# Design review: a minibinder against a Geodermatophilaceae gluconolactonase

The starting design was a 64-residue minibinder, an N-terminal loop followed by three helices, set against a largely loop-built site on a gluconolactonase from Geodermatophilaceae. All structures and binding outcomes here were computed, with no experiments behind them.

Target sequence, possibly one domain of the protein: MDTLTATPVTDVRPAVHGEGPTWDATRRELVWVDIDAGEVRRATVSPAGVVAEVGVHRGGATVGFVVPAADGGWLLGADGGFTHLDPEGEPRVLVALDREGGTAPDGTRMNDGAVDPVGRLFGGTMAFDERTGAGSLYRVDLDGSVHTVLTDLTISNGIEWTADGRTVYLADSGAATVRAYDYDVETGSFGASRVVVDLSDDDAGAPDGMAIDDEDHLWVAVWGGGQVRRYSPTGELLTVVRVPTENTSSCAFAGPELDHLVISTSTQGLSDEARAAQPDAGRLFVVRPGVTGTPAGVYRGPVDALHQA

Starting binder sequence: MGFYPPDDWSEEEIEDAYDNMVDDYLAEFEEHGEGRADRQYNQRFKRMSPEIQERIRAAAERLQ

The two are predicted to dock like this:
């Protein structure tokens, strides 16, 4: 088992609750969110791993994730649904989601999400109070229809596909697991599942955001653990990346060669004393992990309107 | 991830959140035992802001 140490990005201002970095290959930019600020942030990443902030956009009251869209803009999980940012950064709400066909929110928000191998968007939810079973996972198909894929999640989080598109991994931070699902790329359907990572008895924390490398290994940010862990497809722990702040929230491969791992962190829940002990909380961190990532998916559905089926 | 209720939650909303935490604790205790239930409750509690933690503690004292 290998151990690495990530270093803070000091030329980018800290987030309150940094999350969901992803590499926008078309713009050659890192994008990530500050959830509570409702912000989407953009930065360049040089071949040497130097990160420099280049833009900020507002996306909602909360923004849980950001992904690149084929029109040169982005799709967000924002507030209780999906929002489009056009290439100039202007937001437009595409849909507000109802869990059970009702008309009012049930005290939930969008959390993490990602794009599948063919351009479908997946976004998951959680309750503000984190109550068990209140989270769902939604799929946006290429025709603009939105479908419920899973219910009875607690905190829907990192989601990643294997290179062949036949397996999808989903973290549920409340269950403290990462599950692998059989995935039907033709329909976007989830099939039989199994737990591949179980942190329920691990004092280090809970699985949060994830990235997948070019060997189909999962890199799992461990909230509360000050680390990102690399797991094999069968759940063998291979690498620990240590981060000198405890709330490591997500990670992504970045840079022109996808050879840097960028790690987001959060100040959420830290006391004043803990913040003083962890002065880089909320910053991005970076490391060369010794492997490369795979290109992030790009959303290929409509950007003007969506409808919940 | 994160538990960030609006700062202006009513006492009723705080009590509802506490009741949900207790329900989840008891279900976890029954299924997996005290150690795991304690860890999940404490981790959930730690994700709250210090202000909300204080209000949850107060609700717990009133509702015992």
């Amino acid at each position: 088992m290998d151990t690495l140490t990530a270093t803070p990005v000091t030329d980018v201002r800290p987030a309150v609750h940094g999350e969901g970095p992803t590499w926008d290959a078309t713009r050659r930019e890192l994008v990530w969110v500050d959830i509570d600020a409702g912000e989407v942030r953009r930065a360049t990443v040089s071949p040497a791993g130097v990160v420099a902030e280049v833009g900020v956009h507002r996306g909602g009251a909360t923004v849980g994730f950001v992904v690149p869209a084929a029109d040169g803009g982005w799709l967000l999980g924002a507030d209780g649904g999906f929002t489009h940012l056009d290439p100039e950064g202007e937001p437009r709400v595409l849909v507000a989601l109802d869990r059970e066909g009702g008309t009012a929110p049930d005290g939930t928000r969008m959390n993490d999400g990602a794009v599948d191998p063919v351009g479908r968007l997946f976004g998951g939810t959680m309750a503000f109070d984190e109550r068990t079973g209140a989270g769902s996972l939604y799929r946006v198909d290429l025709d603009g229809s939105v479908h419920t894929v899973l219910t009875d999640l607690t905190i829907s989080n990192g989601i990643e596909w294997t290179a062949d598109g036949r397996t999808v991994y989903l973290a549920d931070s409340g269950a403290a697991t990462v599950r692998a699902y059989d995935y039907d790329v033709e329909t976007g359907s989830f099939g039989a599942s199994r737990v591949v990572v179980d942190l329920s008895d691990d004092d280090a924390g809970a699985p949060d955001g994830m990235a997948i490398d070019d060997e189909d290994h999962l890199w799992v940010a461990v909230w509360g653990g000050g680390q990102v862990r690399r797991y094999s497809p069968t759940g063998e722990l291979l690498t620990v990346v240590r981060v000198p702040t405890e709330n490591t929230s997500s990670c992504a491969f970045a840079g022109p060669e996808l050879d840097h791992l960028v790690i987001s962190t959060s100040t959420q829940g830290l006391s004043d004393e803990a913040r003083a002990a962890q002065p880089d909380a909320g910053r991005l961190f970076v490391v060369r992990p010794g492997v490369t990532g795979t290109p992030a998916g790009v959303y290929r559905g409509p950007v003007d309107a969506l409808h919940q089926a | 991830m994160g538990f960030y209720p609006p700062d202006d939650w009513s006492e009723e909303e705080i009590e509802d959140a506490y009741d949900n935490m207790v329900d989840d604790y008891l279900a976890e205790f029954e299924e997996h035992g005290e150690g795991r239930a304690d860890r999940q409750y404490n981790q959930r509690f730690k994700r709250m802001s210090p202000e909300i933690q204080e209000r949850i503690r107060a609700a717990a004292e009133r509702l015992q």

Binder M1 lay against target I155, S173 and W223, while binder F3 and W9 met the target's F128–E130 stretch. From helix 1, binder N20 and D24 hydrogen-bonded to target D129 and T132, respectively. Helix 2 presented basic side chains to an acidic surface: binder R36 and R39 reached target S200 and D201, binder R44 and R47 converged on target E130, and binder K46 paired with target E246.

Each round mutated the best binder so far, called the reference.

## Round 1: R44T

Binder R44, in helix 2, hydrogen-bonded to the backbone of target D129 and rested against E130. With threonine in its place, the prediction left the reference as by far the better binder. The variant could not be placed reliably on the target, perhaps because threonine was too short to reach that loop.

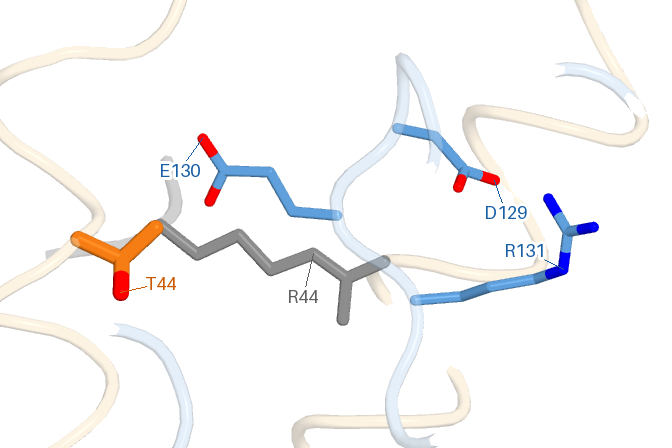
R44T laid onto the earlier pose beside target D129, E130 and R131, with the old side chain gray, the new one orange and target residues blue. Dashes in these pictures mark polar contacts in a single prediction; only those that persist from model to model count as bonds in the text.

## Round 2: R44D

The same arginine, next to target D129 and E130, became aspartate. Summed up briefly, the predicted result was much worse. No dependable bound structure emerged, and R44 stayed. Besides losing reach, the mutation probably set a negative charge against an already acidic loop.

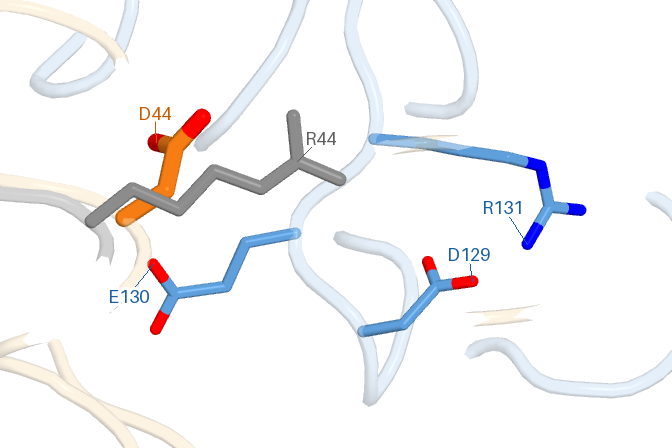
R44D with target D129, E130 and R131.

## Round 3: R47K

Binder R47, also in helix 2, formed a salt bridge with target E130 and lay against W223. The calculation for R47K gave far weaker binding, with no trustworthy placement, so arginine was retained. Lysine preserved the charge, which suggested that arginine's extra reach or flat guanidinium group mattered between the carboxylate and the aromatic ring.

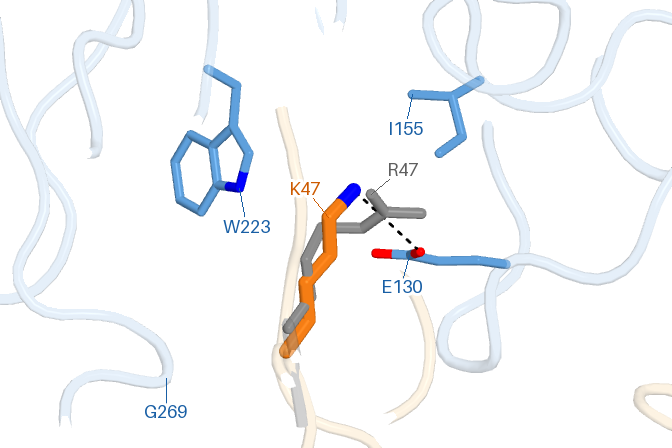
R47K with target E130, I155, W223 and G269.

## Round 4: R44N

Asparagine replaced binder R44, the hydrogen-bond partner of the target's D129 backbone. In its presence, predicted binding appeared greatly diminished, and the reference stood. The binder's position was again uncertain. Since a neutral amide also failed, repulsion alone could not explain the series; lost length and positive charge were the likelier common cause.

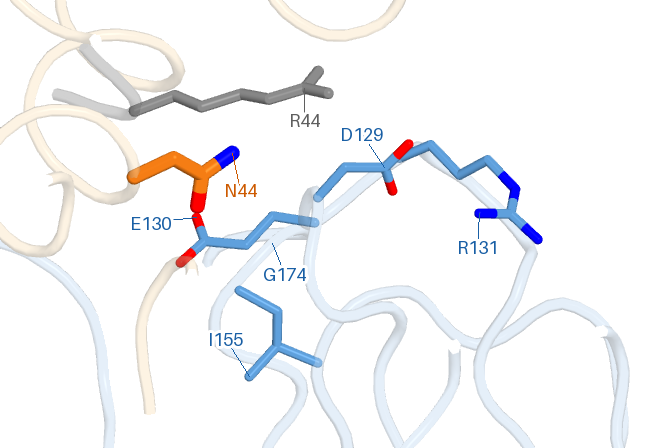
R44N with target D129, E130, R131, I155 and G174.

## Round 5: I56V

Binder I56, in helix 3, had no persistent contact with the target. The valine variant's predicted grip was about as tight as before, and it was not adopted. V56 also stayed clear of the target, consistent with a small trim away from the interface.

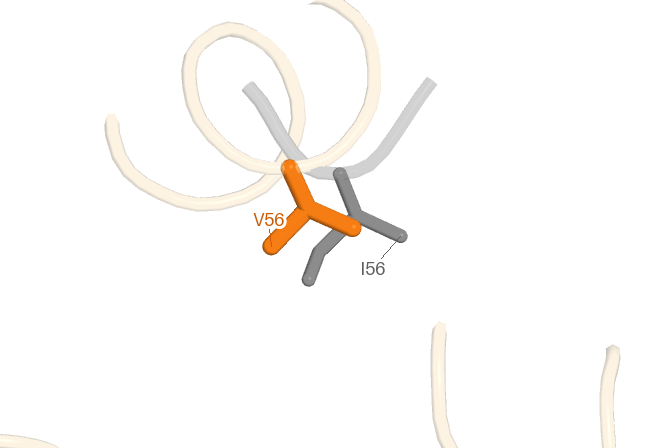
I56V, with no target residue near enough to draw.

## Round 6: Y4S

Binder Y4, in the N-terminal loop, leaned on target D36 and Q268. With serine there, the variant was predicted to outperform the reference, and it became the new one. S4 made a backbone-to-backbone hydrogen bond with target F128. Removing the bulky ring may have let the main chain settle closer to that target loop.

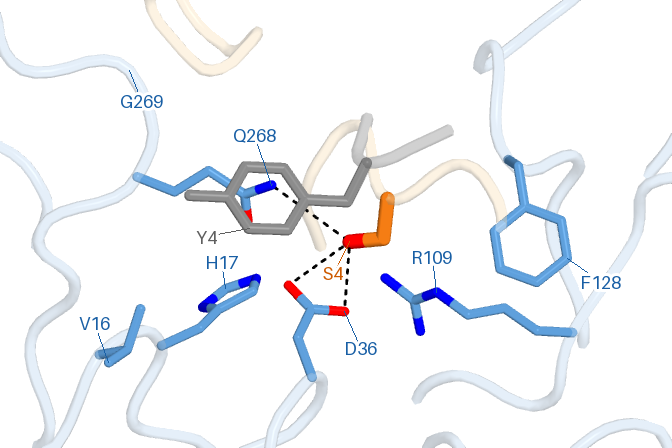
Y4S among target residues including D36, R109, F128 and Q268.

## Round 7: N20K, Q40N and R47H

Binder N20 hydrogen-bonded to target D129 and touched R131, binder Q40 grazed target G174, and binder R47 engaged target E130 and W223. The short verdict on replacing them with lysine, asparagine and histidine was a much worse prediction, and all were dropped. No reliable complex was obtained. Losing R47 was a plausible cause, given round 3, but the effects could not be separated.

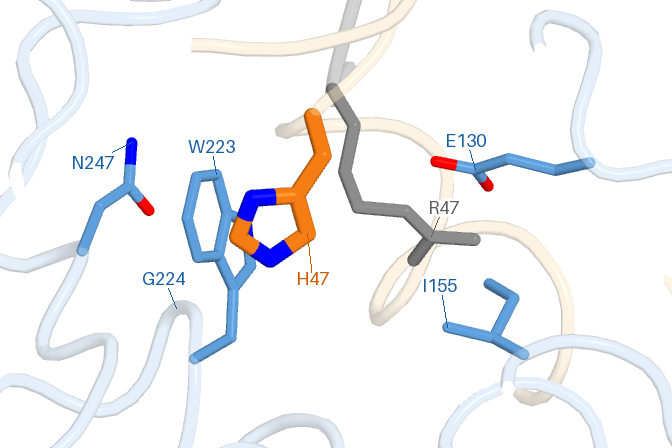
R47H laid onto the earlier pose, near target E130, I155 and W223.

## Round 8: Q43S

Binder Q43, in helix 2, only brushed target D202 and G205. Computed binding for Q43S was far weaker, so it was set aside. The variant had no well-defined placement. Such light original contacts did not explain the size of the loss, though a long side chain may have been needed to span the gap.

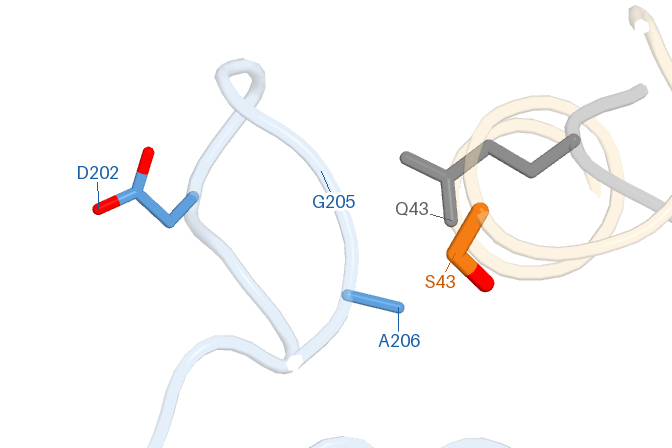
Q43S laid onto the earlier pose, with target D202, G205 and A206.

## Round 9: A17V, Q40M and Q43K

Binder A17, in helix 1, sat against target D129, while binder Q40 skimmed target G174 and binder Q43 skimmed target D202 and G205. With valine, methionine and lysine in these positions, predicted binding appeared greatly enhanced, and all three entered the reference.

V17 still touched target D129, M40 lay across target A175, A176 and S200, and K43 hydrogen-bonded to the backbone of target L199, D202 and G205. Elsewhere, binder D16 gained a salt bridge with target R131, while binder N20 lost its bond to target D129 and binder D24 loosened from target T132. Methionine plausibly suited the small alanine patch, and lysine's ammonium group the cluster of carbonyls, but no mutation could be credited alone.

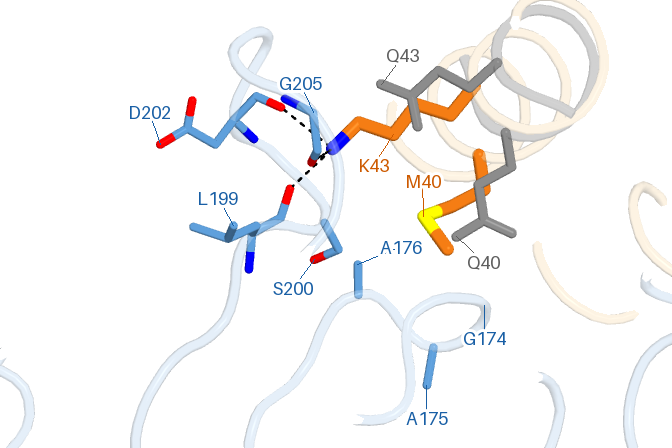
Q43K and Q40M with target G174, A175, A176, L199, S200, D202 and G205.

## Round 10: F3V

Binder F3, in the N-terminal loop, now rested on target D129 and E130. The valine variant's modelled grip was tighter than before, and it became the reference. V3 contacted target F128 and E130, with a backbone hydrogen bond to Q268. Binder W9 also gained a bond to the backbone of target T103 and packing against A104 and P105. The smaller residue apparently let the loop reseat, outweighing contacts lost at binder S4 and P50.

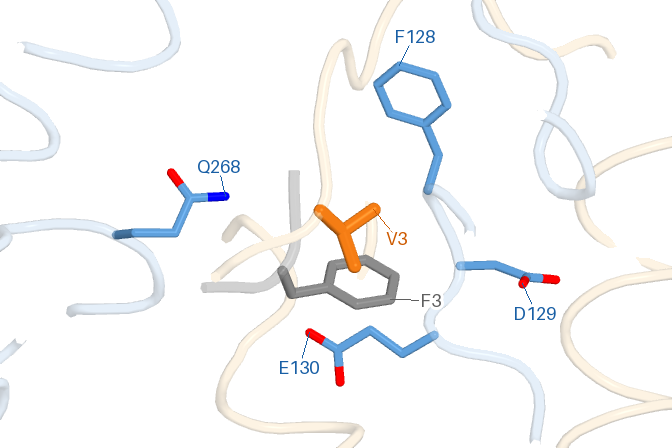
F3V with target F128, D129, E130 and Q268.

## Round 11: P5F

Binder P5, further along that loop, made only glancing contact with target F128. Against the phenylalanine variant, the reference was predicted to remain much the better binder. F5 reached target D129 and E130, but binder V3 lost target F128, binder W9 lost its bond to target T103, and binder V17 lost target P105. The ring may have displaced its neighbours, or the loop may have needed proline's rigidity.

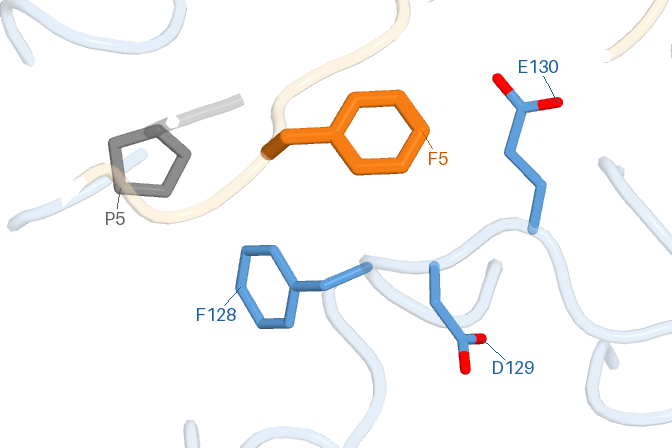
P5F with target F128, D129 and E130, the old binder laid onto the new pose.

## Round 12: R47V

Valine replaced binder R47, which still bridged to target E130 and lay on W223. Put simply, the prediction was far worse, and the reference was kept. No credible bound arrangement was found. A short hydrophobic side chain could not form the salt bridge and probably fell short of the tryptophan, reinforcing the case for arginine itself.

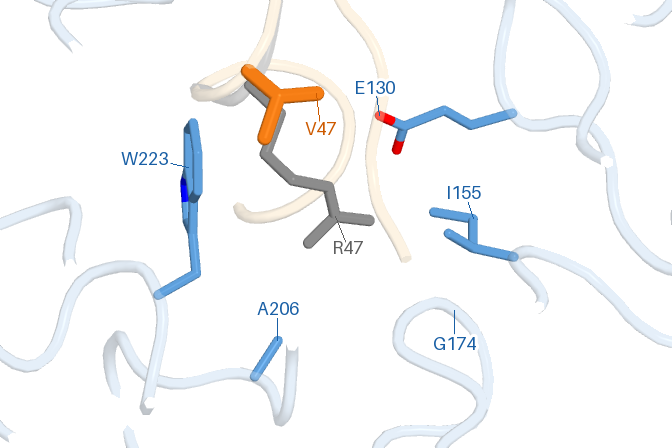
R47V laid onto the earlier pose, near target E130, I155 and W223.

## Round 13: S4Y

Binder S4, by now hydrogen-bonded to target D36, was returned to tyrosine. The computation gave much weaker binding, so serine stayed. Y4 merely grazed target F128, while binder W9 lost target A104 and binder R44 lost a salt bridge it had acquired with target D129. As in round 6, the large ring seemed to hinder the loop's seating.

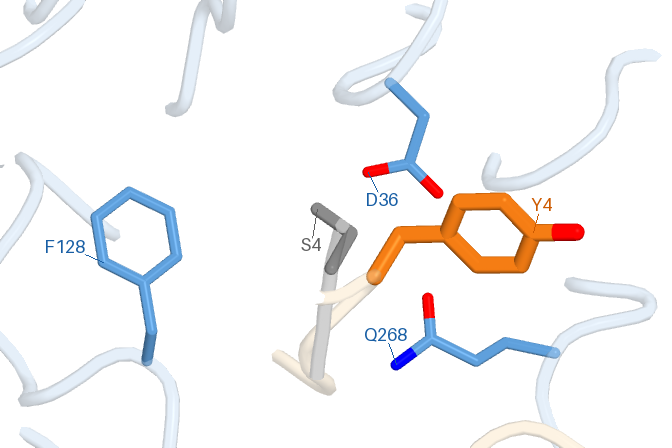
S4Y with target D36, F128 and Q268.

## Round 14: V3M, P5F and I52V

Binder V3 contacted target F128, E130 and Q268, binder P5 brushed target F128, and binder I52, in helix 3, had no lasting target contact. With methionine, phenylalanine and valine substituted, predicted binding appeared diminished, and none was kept.

M3 held the backbone bond to target Q268 but traded F128 for D129, resembling the earlier F3. F5 only skimmed target F128 and Q268, and V52 stayed off the interface. The loss was milder than for P5F alone, for reasons the contacts left unclear.

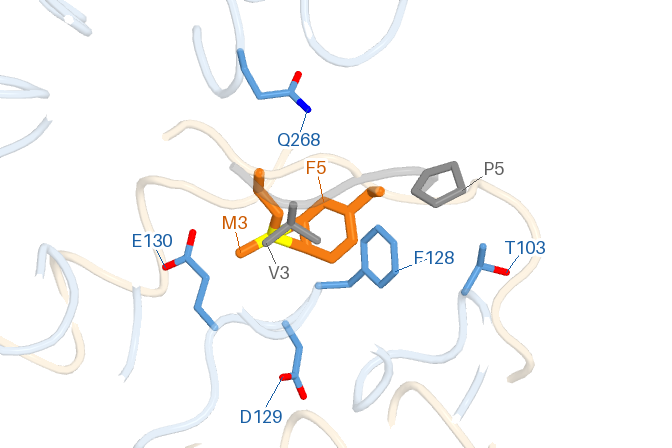
V3M and P5F with target T103, F128, D129, E130 and Q268.

## Round 15: I56V

Binder I56, still without a steady target partner, was again shortened to valine. This variant's predicted grip was far looser than the reference's, and isoleucine stayed. V56 made no stable contact either, yet binder V3 lost target F128 and binder W9 lost its contacts with target T103 and A104. An indirect effect through the binder's fold was possible, but local contacts did not explain the difference from round 5.

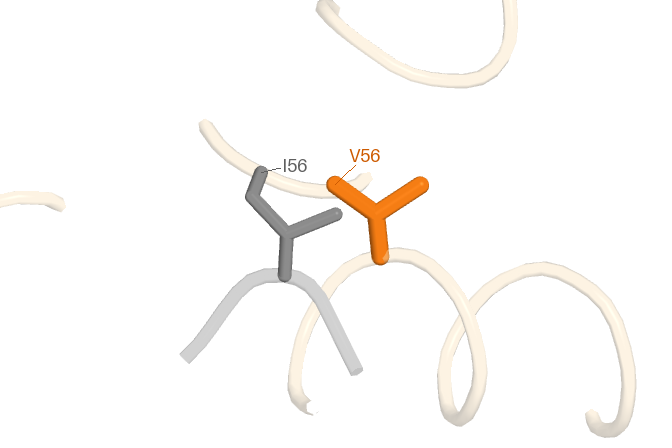
I56V, with no target residue within drawing distance.

## Round 16: M1F, V3M and R44Q

Binder M1 lightly touched a pocket including target H17, E19, D208 and W223. Binder V3 lay on target F128 and E130, and binder R44 held target D129 by a hydrogen bond and a salt bridge. Set against the triple mutant, the reference was expected to bind far better, and it stood.

F1 packed extensively in the pocket, and M3 shifted from target F128 to D129. Q44 kept the backbone bond but lost the salt bridge and its contact with target E130, while binder W9 left target T103–P105. Filling the pocket evidently did not offset these losses, although blame could not be assigned to one mutation.

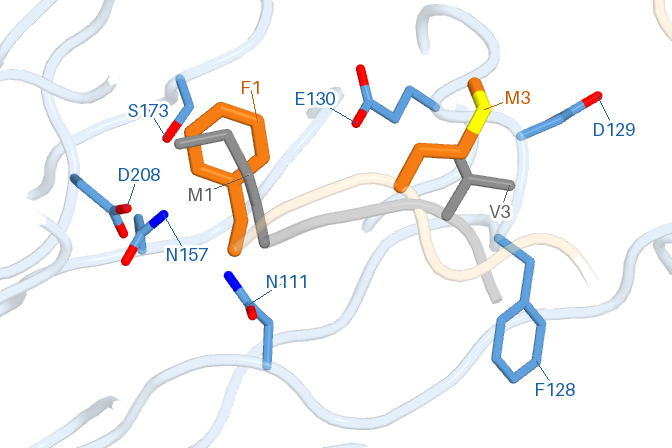
M1F and V3M with target N111, F128, D129, E130, N157, S173 and D208.

## Round 17: R39M

Binder R39, in helix 2, hydrogen-bonded to the backbone of target S200, formed a salt bridge with D201 and touched D203. The predicted verdict on methionine was much worse, so arginine remained. M39 lay against target D201 and D202 without either polar interaction, suggesting that this acidic loop needed charge and hydrogen-bond donors more than bulk.

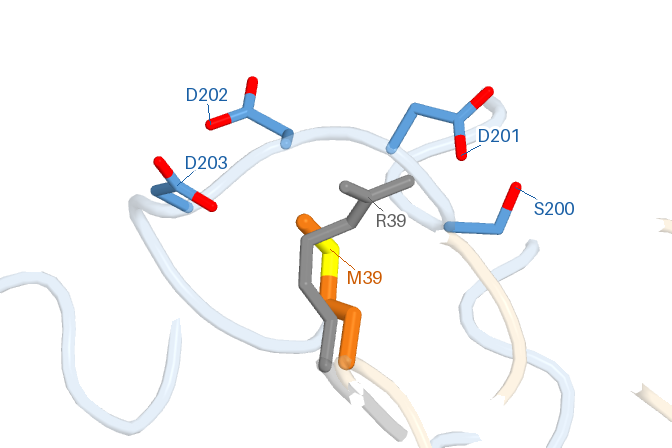
R39M with target S200, D201, D202 and D203.

## The final design: F3V, Y4S, A17V, Q40M and Q43K

The best design was the reference set in round 10, which also carried the mutations from rounds 6 and 9. It was predicted to bind far better than the start, with a confidently modelled interface.

Final binder sequence: MGVSPPDDWSEEEIEDVYDNMVDDYLAEFEEHGEGRADRMYNKRFKRMSPEIQERIRAAAERLQ

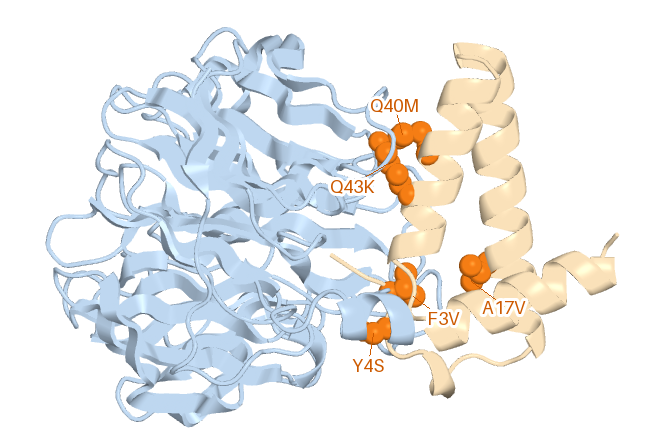
The whole final complex, with the target pale blue, the binder pale orange and side chains that differ from the start as orange spheres.

## What this target wants from a binder

The predictions favored long, basic side chains along binder helix 2: R39 at target D201, R44 at target D129 and E130, and R47 at target E130 and W223, where even lysine did not substitute. They also favored, as a set, binder K43 against the backbone of the target's L199–G205 loop, binder M40 on target A175 and A176, and binder V17 by target P105 and D129. Binder D16, D24, R36 and K46 added polar contacts but were never varied.

In the binder's N-terminal loop, the predictions favored compact residues: valine at 3, serine at 4 and proline at 5. That combination accompanied binder W9 settling onto target T103–P105, a contact that eroded in several poorer variants.

The changes to avoid, on these predictions, were aromatic bulk at binder positions 3 to 5, a short side chain at 43, and replacement of the arginines at 39, 44 or 47. Even conservative mutations away from the interface called for rechecking in each new background, as I56V showed.